Designing a Minibinder for a Clostridiaceae DUF3783 Protein

The target is a DUF3783 domain-containing protein from Clostridiaceae, or possibly one domain of it. Its binding site is mostly helical, with a nonpolar patch contributed by strands.

Target sequence: MNNNKVMLIYGFHIGEIAKLDKLIEAKEIPGYKKISSEMSKMKISSILEGYKFEIYNGNLPKEKLVVFNNFNDVEINVAIKCLKEISKGIIMAVVTPTSIDWTFEYLLEHLIEERQWYKDNNPTK

Starting binder, 64 residues: NLSPAERFARYRKAVKVEGMSPKKKLRLRSLAFEMSRILAEGMSPENEERFEALLDEYKSLISQ

Here is the predicted structure of the unmutated complex.
């Protein structure tokens, strides 16, 4: 059970992270933990606990991802607004009792499939 | 009695996005995708149980 308020972020460039740091301080939203393709085989639960280790074959899709852990409605609303000022096309999700047991690579692939499903089933696409 | 797919479709049409919190939007989005995957796989007894649990959560969230 992970009660830490943190968002996992992936695929952001150094300049975008610098902007995010300023917005987090100014808006007093919970911080982030950077994740990388080398962590692809780690479970989300392990990443949230603070473990980091090198994993061979870090070939994951080049996507921007943010996964919110234990944020309340206000925190997510503010964070989404901040993130949209920084970049477009960010995949966003919340950690759930189901997804916390998934590996990072499985979660990312699942969310890419979800995005595609909504494109295929959205009359305004 | 409506089929599972018919019940899902009726609740999905009832969703009102305006004024909905971003957290709720993210969850409803995930639930709809998962339910659609189950319908595509087929309604084995195990999948019917999974689907009904997801539909219950979906219904609860849109009723708030």
């Amino acid at each position: 059970m992970n009660n830490n308020k943190v968002m996992l972020i992936y695929g952001f460039h150094i300049g975008e992270i610098a902007k995010l740091d300023k917005l987090i301080e100014a808006k007093e939203i919970p911080g982030y933990k950077k994740i990388s393709s080398e962590m692809s085989k780690m479970k989300i639960s392990s990443i949230l606990e603070g473990y980091k280790f090198e994993i061979y074959n870090g070939n994951l899709p080049k996507e921007k991802l943010v996964v919110f852990n234990n944020f309340n409605d206000v925190e997510i609303n503010v964070a989404i607004k901040c993130l949209k000022e920084i970049s477009k096309g960010i995949i966003m999700a919340v950690v759930t009792p189901t997804s916390i047991d998934w590996t990072f690579e499985y979660l990312l692939e699942h969310l890419i499939e979800e995005r595609q499903w909504y494109k295929d089933n959205n009359p305004t696409k | 009695n409506l089929s599972p797919a018919e019940r899902f479709a009726r609740y999905r049409k009832a969703v009102k996005v305006e004024g909905m919190s971003p957290k709720k939007k993210l969850r409803l989005r995930s639930l709809a995708f998962e339910m659609s995957r189950i319908l595509a796989e087929g309604m084995s007894p195990e999948n019917e149980e999974r689907f009904e649990a997801l539909l219950d959560e979906y219904k609860s969230l849109i009723s708030q």

Every structure and outcome here reflects a computational model's view of the interface, not a laboratory measurement.

At the start, the binder's second helix makes most of the contacts. Binder S21, P22 and K23 lie by target D73, I76 and N77, while binder L26 rests on target F68, M92, A93 and V94. Binder R29 forms a salt bridge with target E114, and binder F33 sits among target H110, E113, E114 and W117. Binder R12, A32 and S36 also meet that tryptophan. Each round applies one or more swaps to the best design so far and is judged against it.

Round 1. Is the K23Y, L28V and F33E variant likely to gain or lose affinity?

Result: It is predicted to lose a great deal, so the starting design stays. Binder K23 had hydrogen-bonded to the backbone of target F71, and binder L28 only grazed target Y118. The variant cannot be placed reliably on the target. Replacing the binder's F33 ring with a negative charge beside target E113 and E114 is a plausible cause, though the three swaps are not separated.

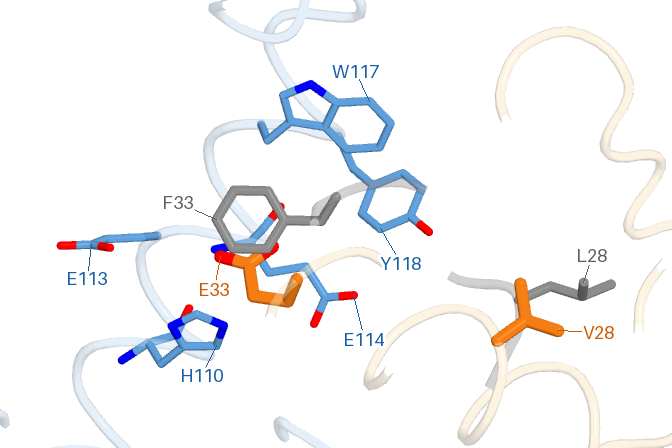
F33E and L28V near target H110, E113, E114, W117 and Y118, with old side chains gray, new ones orange and target residues blue. In every panel, a dashed line is a polar contact in that particular model; the text counts only contacts that most of the models share.

Round 2. Does the R12F and K13S variant outperform the best design so far?

Result: No, it is predicted to underperform and is set aside. In the binder's first helix, R12 had leaned on target W117, while K13 had no lasting contact. The swaps remove two positive charges, but the model finds no dependable binding arrangement, so the contacts cannot show which swap matters.

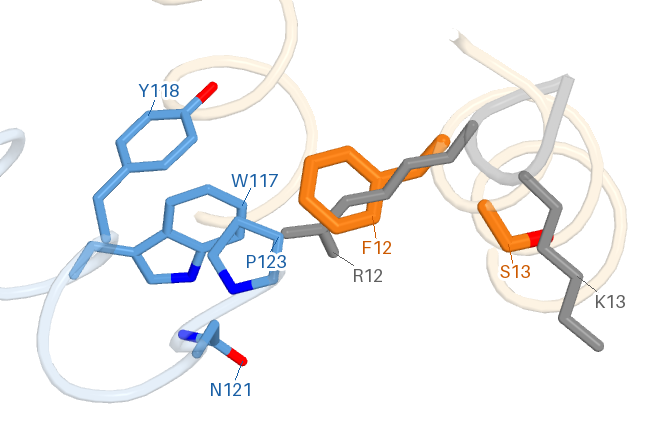
R12F and K13S, with target W117, Y118, N121 and P123.

Round 3. Are P22G, K23L and R37K worth making?

Result: Probably, yes. A gain in binding is predicted, and all three carry forward. Binder G22 makes a backbone hydrogen bond to target N77, where proline had simply rested. Binder L23 gives up lysine's bond to target F71 but keeps contact with target D73 and I76 and reaches V94, which suggests that leucine suits this partly nonpolar spot. Binder K37 loses arginine's hydrogen bond to target H110. No single swap can take the credit.

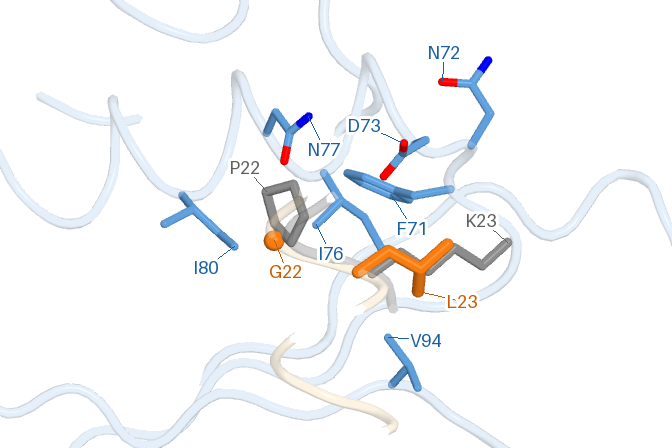
K23L and P22G, with target F71, D73, I76, N77 and V94.

Round 4. Does E34Y raise binding?

Result: It doesn't; predicted binding falls, and the swap is dropped. Binder E34, in the second helix, had hydrogen-bonded to target H110. Tyrosine instead lies against target W102 and H110, and binder K37 gains a salt bridge to target E113. The added contacts do not explain the decline, although the large ring may fit awkwardly here.

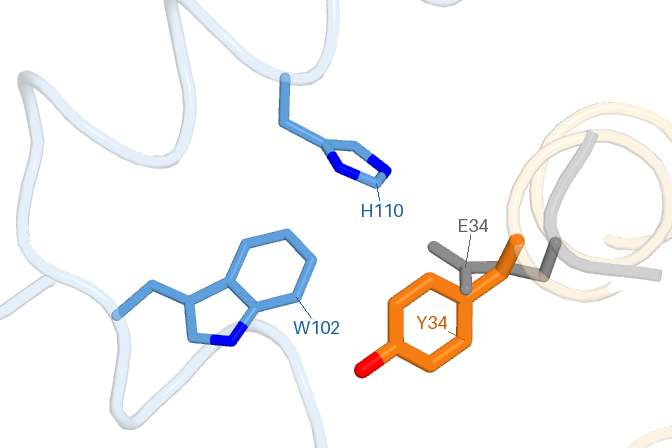
E34Y beside target W102 and H110.

Round 5. Is the R12H and F33A variant better, worse or tied?

Result: Far worse in the prediction, and it is not kept. Binder R12 had touched target W117 and bonded to the backbone of target N121, while binder F33 covered the helical surface from target H110 to W117. No trustworthy complex emerges. Alanine removes the ring and histidine shortens the reach, so the pair probably weakens two contacts with target W117 at once.

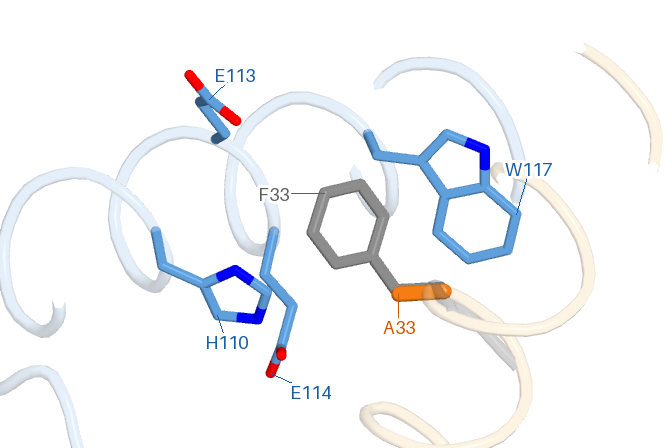
F33A laid onto the earlier design's pose, with target H110, E113, E114 and W117.

Round 6. What is the binding verdict on F33Y?

Result: Indifferent, with no real change predicted, so phenylalanine stays. Binder Y33 preserves the contacts with target H110, E113, E114 and W117 and adds a hydrogen bond to E113. The shared six-membered ring probably does the useful work, while the new bond may only repay the cost of taking the hydroxyl out of water.

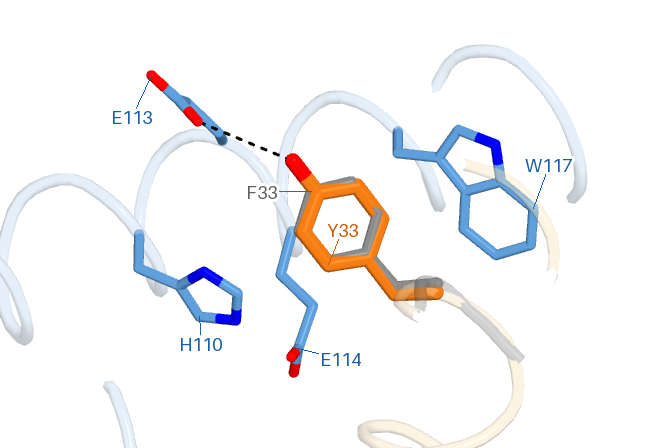
F33Y among target H110, E113, E114 and W117.

Round 7. Is the L26I, S30Y and E34L variant likely to gain or lose affinity?

Result: A large loss is predicted, and none of the swaps is kept. Binder L26 had nestled against target F68, M92 and A93, binder S30 brushed target E114, and binder E34 bonded to target H110. The variant's placement is uncertain. Isoleucine branches closer to the backbone and may fit the nonpolar patch poorly, or tyrosine may crowd the space that serine occupied.

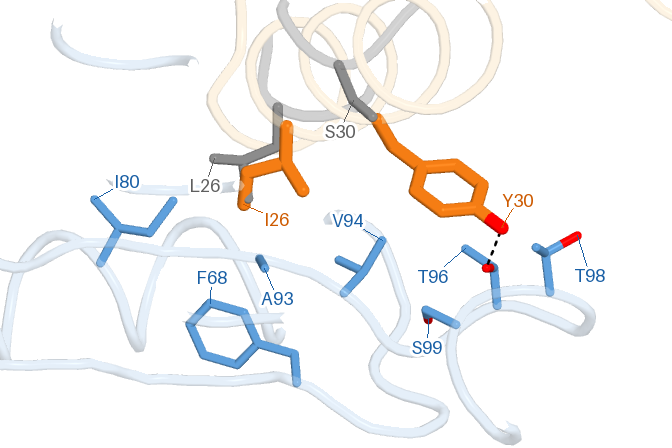
L26I and S30Y, with target F68, I80, A93, V94 and T96.

Round 8. Does R12F alone outperform the best design so far?

Result: Yes, it is predicted to bind better, and it carries forward. Binder F12 trades arginine's hydrogen bond to the target N121 backbone for close contact with target W117, Y118 and N121. Binder F8 now meets W117 too, suggesting a favorable cluster of aromatic rings. The loss in round 2 may therefore reflect K13S or the different design in which that pair was tried.

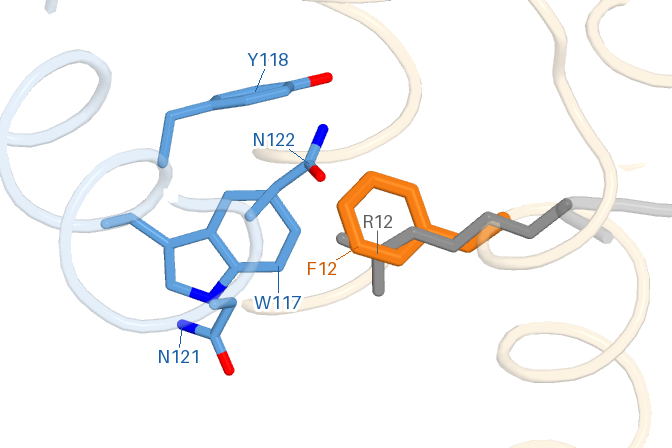
R12F, with target W117, Y118, N121 and N122.

Round 9. Are L23Q, R29H and F33I worth making?

Result: Probably not; binding is predicted to fall sharply, and the set is dropped. Binder L23 had lain against target D73 and I76, and binder R29 had paired with target E114 while also contacting Y118. The model settles on no clear arrangement. Glutamine adds polarity, the shorter and mostly neutral histidine is unlikely to keep the salt bridge, and isoleucine lacks the flat face of binder F33. Any of these could contribute.

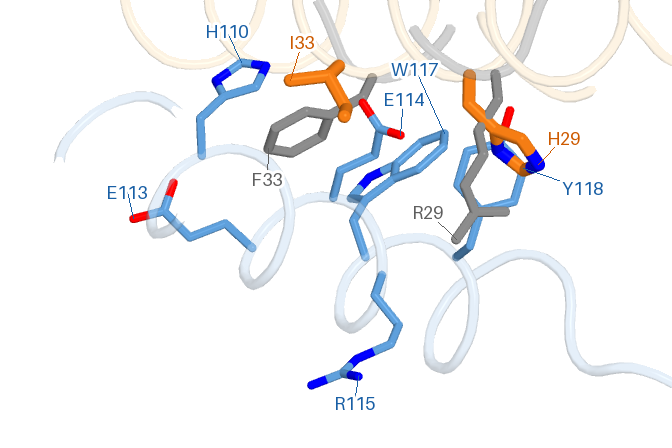
F33I and R29H laid onto the earlier design's pose, with target H110, E113, E114, W117 and Y118.

Round 10. Do R27A, A32G and K37M raise binding?

Result: They don't; predicted binding is about flat, and the best design so far stands. Binder A27 loses arginine's faint touch on target T96, and binder G32 only skims target W117 and Y118, where alanine had sat against W117. Binder M37 makes firmer contact with target H110 than lysine did. These second-helix positions may be tolerant, or small gains and losses may cancel.

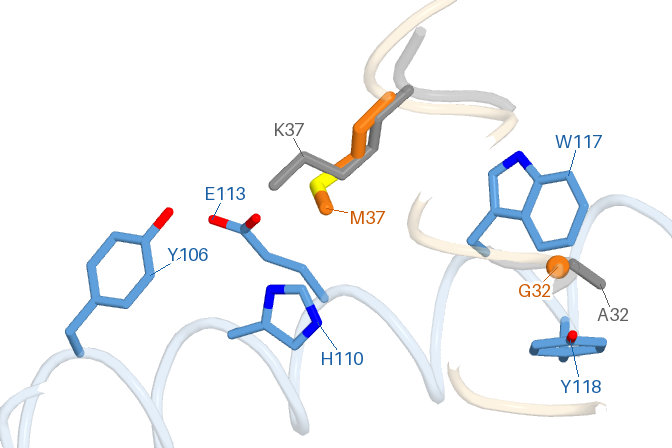
A32G and K37M, with target Y106, H110, E113, W117 and Y118.

Round 11. Is the L23T and A32Q variant better, worse or tied?

Result: Far worse by prediction, so it is discarded. Binder L23 had contacted target D73 and I76, and binder A32 had fitted against target W117, but the new contacts cannot be read with confidence. Threonine offers less nonpolar surface and is less suited to a helix, while glutamine may be too long for the space beside the tryptophan.

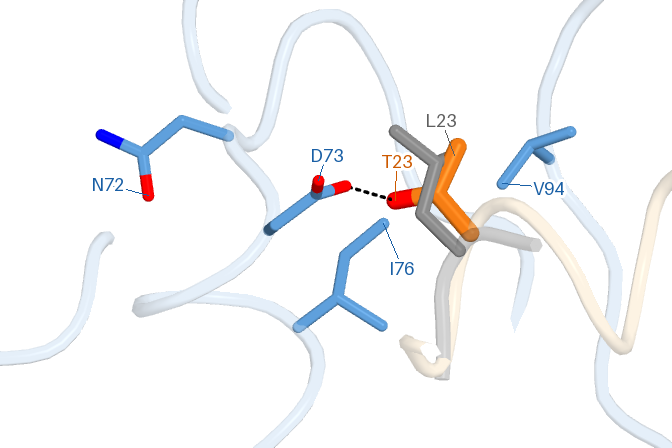
L23T, with target N72, D73, I76 and V94.

Round 12. What is the binding verdict on F12G with L23R?

Result: Unfavorable, with much weaker binding predicted, and neither swap is kept. Binder G12 loses the ring's contacts with target W117, Y118 and N121, and binder F8 also leaves W117. Binder R23 forms a salt bridge with target D73 and still touches I76. The breakup of the aromatic cluster is a likely cause, and the new charge pair does not rescue the variant.

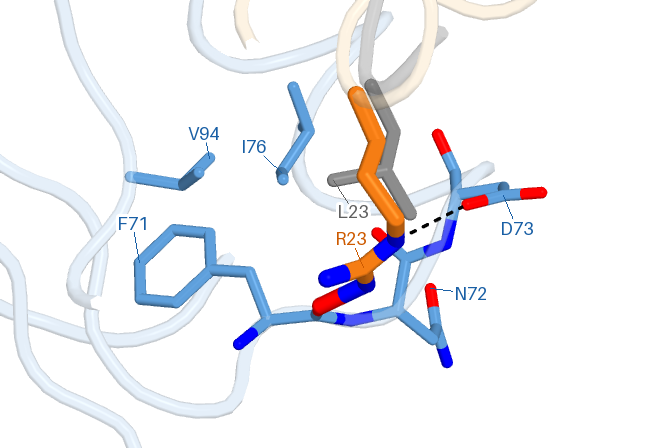
L23R, with target F71, N72, D73, I76 and V94.

Round 13. Is the F8V and F33Y variant likely to gain or lose affinity?

Result: It is expected to lose heavily and is set aside. Binder V8 no longer reaches target W117, and binder F12 loses target W117 and Y118, although binder A5 picks up target W117 and N121. Binder Y33 keeps the ring's contacts and again bonds to target E113. Since F33Y alone was neutral in an earlier design, suspicion falls on F8V, which may unsettle the first helix's fit.

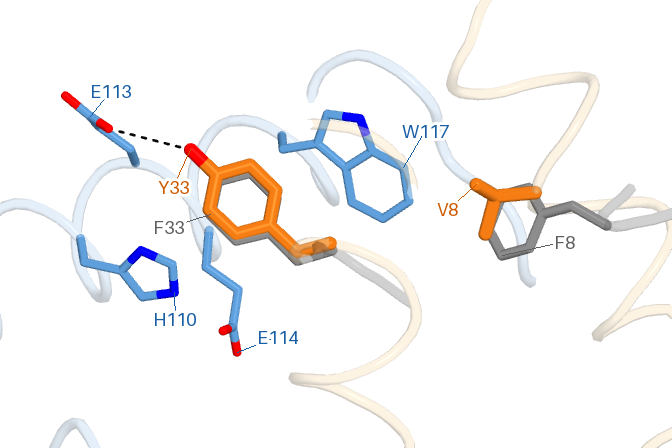
F33Y and F8V, with target H110, E113, E114 and W117.

Round 14. Does the R29D, F33R and K37R variant outperform the best design so far?

Result: No, it is predicted to underperform by a wide margin and is dropped. The model offers no convincing placement. Aspartate puts a negative charge where binder R29 had paired with target E114, which probably turns attraction into repulsion. Arginine at binder position 33 replaces a rigid ring with a flexible, charged chain. Binder K37 had only brushed target Y106, H110 and E113, so its swap seems the least likely cause.

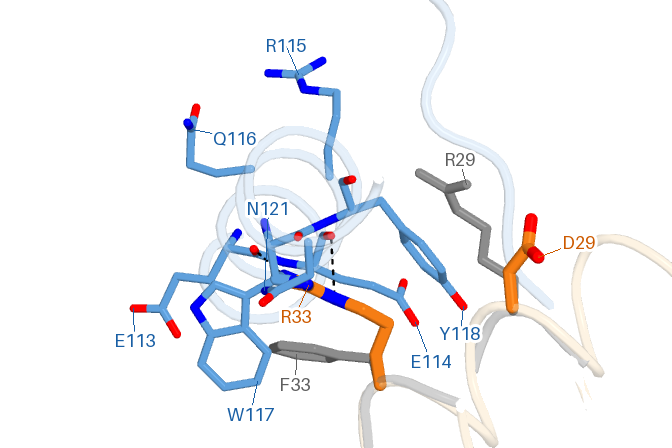
F33R and R29D, with target E113, E114, R115, W117 and Y118.

Round 15. Are A14S and E34I worth making?

Result: Probably, yes. Stronger binding is predicted, and both carry forward. Binder position 14, in the first helix, has no stable target contact before or after. Binder E34 has none by this stage either, whereas I34 lightly touches target W102 and H110, and binder K37 gains a salt bridge to target E113. A compact nonpolar residue may suit this edge better than tyrosine did. However, the same bridge appeared with E34Y, so the contacts do not fully explain the gain, and neither swap is tested alone.

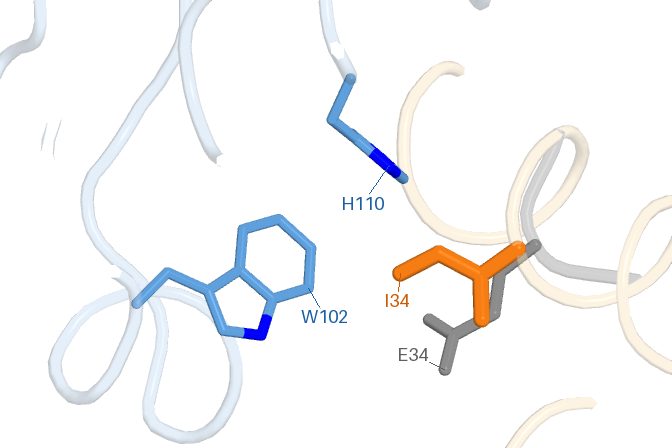
E34I beside target W102 and H110.

Round 16. Does L28F raise binding?

Result: It doesn't; it greatly lowers predicted binding, so leucine stays. At this position in the binder's second helix, both side chains merely graze target Y118. The neighboring binder R29 loses its close packing against target E114, so the larger ring may disturb its surroundings. That small change hardly accounts for so large a fall.

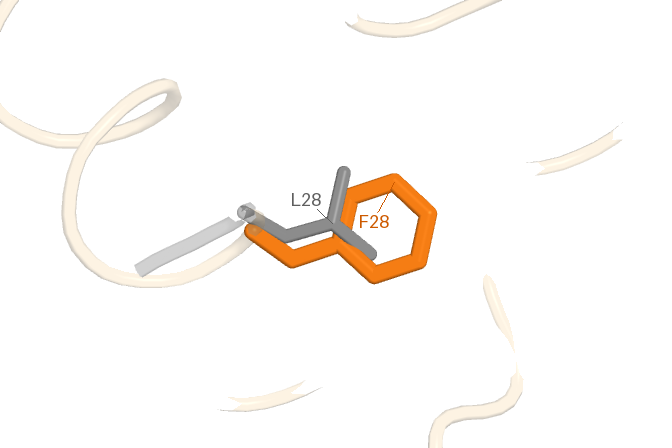
L28F, with no target residue close enough to be drawn.

Round 17. Is the V15Y and Y58P variant better, worse or tied?

Result: Far worse as modelled, and it is not kept. Neither binder position 15, in a loop, nor 58, in the third helix, holds a target contact before or after. Binder F12 loses target Y118, while binder L23 and I34 gain contact with target V94 and H110, respectively. Proline interrupts helical hydrogen bonding, so damage to the binder's own fold is plausible, though unproven.

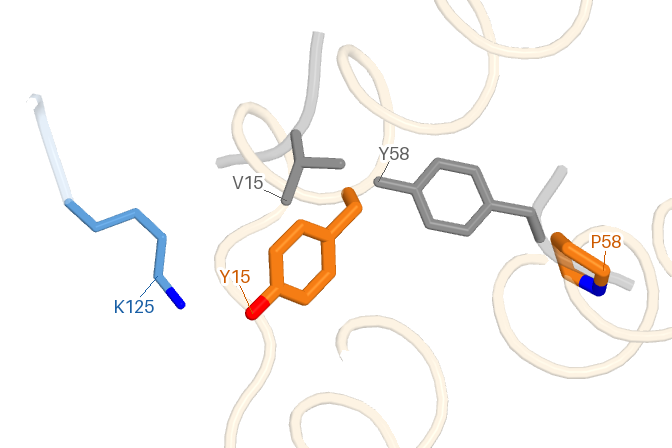
V15Y and Y58P, with target K125.

Round 18. What is the binding verdict on F33H?

Result: Unfavorable, with far weaker binding predicted, so phenylalanine remains. Binder H33 still meets target H110, E113, E114 and W117 and even adds a hydrogen bond to H110, so the contacts alone do not explain the loss. Given that tyrosine was tolerated alone, this site seems to prefer a six-membered carbon ring to histidine's smaller, more polar one.

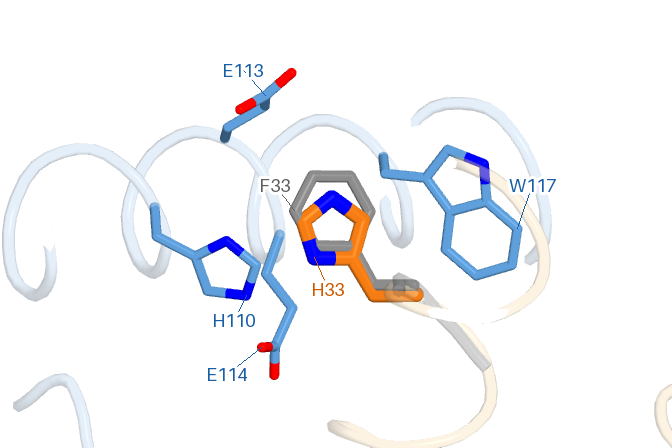
F33H among target H110, E113, E114 and W117.

The best design overall comes from round 15 and carries R12F, A14S, P22G, K23L, E34I and R37K. It is predicted to bind far better than the starting design, and its interface is modelled with confidence.

Final sequence: NLSPAERFARYFKSVKVEGMSGLKKLRLRSLAFIMSKILAEGMSPENEERFEALLDEYKSLISQ

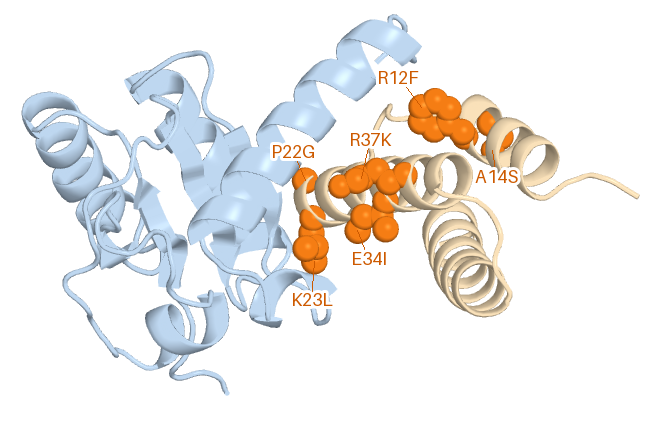
The whole final complex, with the target pale blue, the binder pale orange and side chains that differ from the start as orange spheres.

The predictions favor a binder that surrounds target W117 with aromatic rings: phenylalanine at binder positions 8, 12 and 33, with tyrosine a possible alternative at 33. The small binder residues A32 and S36 complete that contact. Toward the other end of the site, they favor binder L23 against target I76 and binder L26 on the nonpolar strands, alongside G22 bonding to target N77. Binder R29 and K37 supply positive charge for target E114 and E113, though position 37 appears more flexible in its needs, and binder I34 is accommodated at the edge. Several of these preferences rest on grouped swaps.

The predictions argue against histidine at binder position 33 and large rings at 28 or 34. Less directly, they discourage nonaromatic residues at 33, shrinking 8 or 12, removing the positive charge at 29, and putting proline in the third helix. An extra hydrogen bond or salt bridge does not by itself ensure better predicted binding.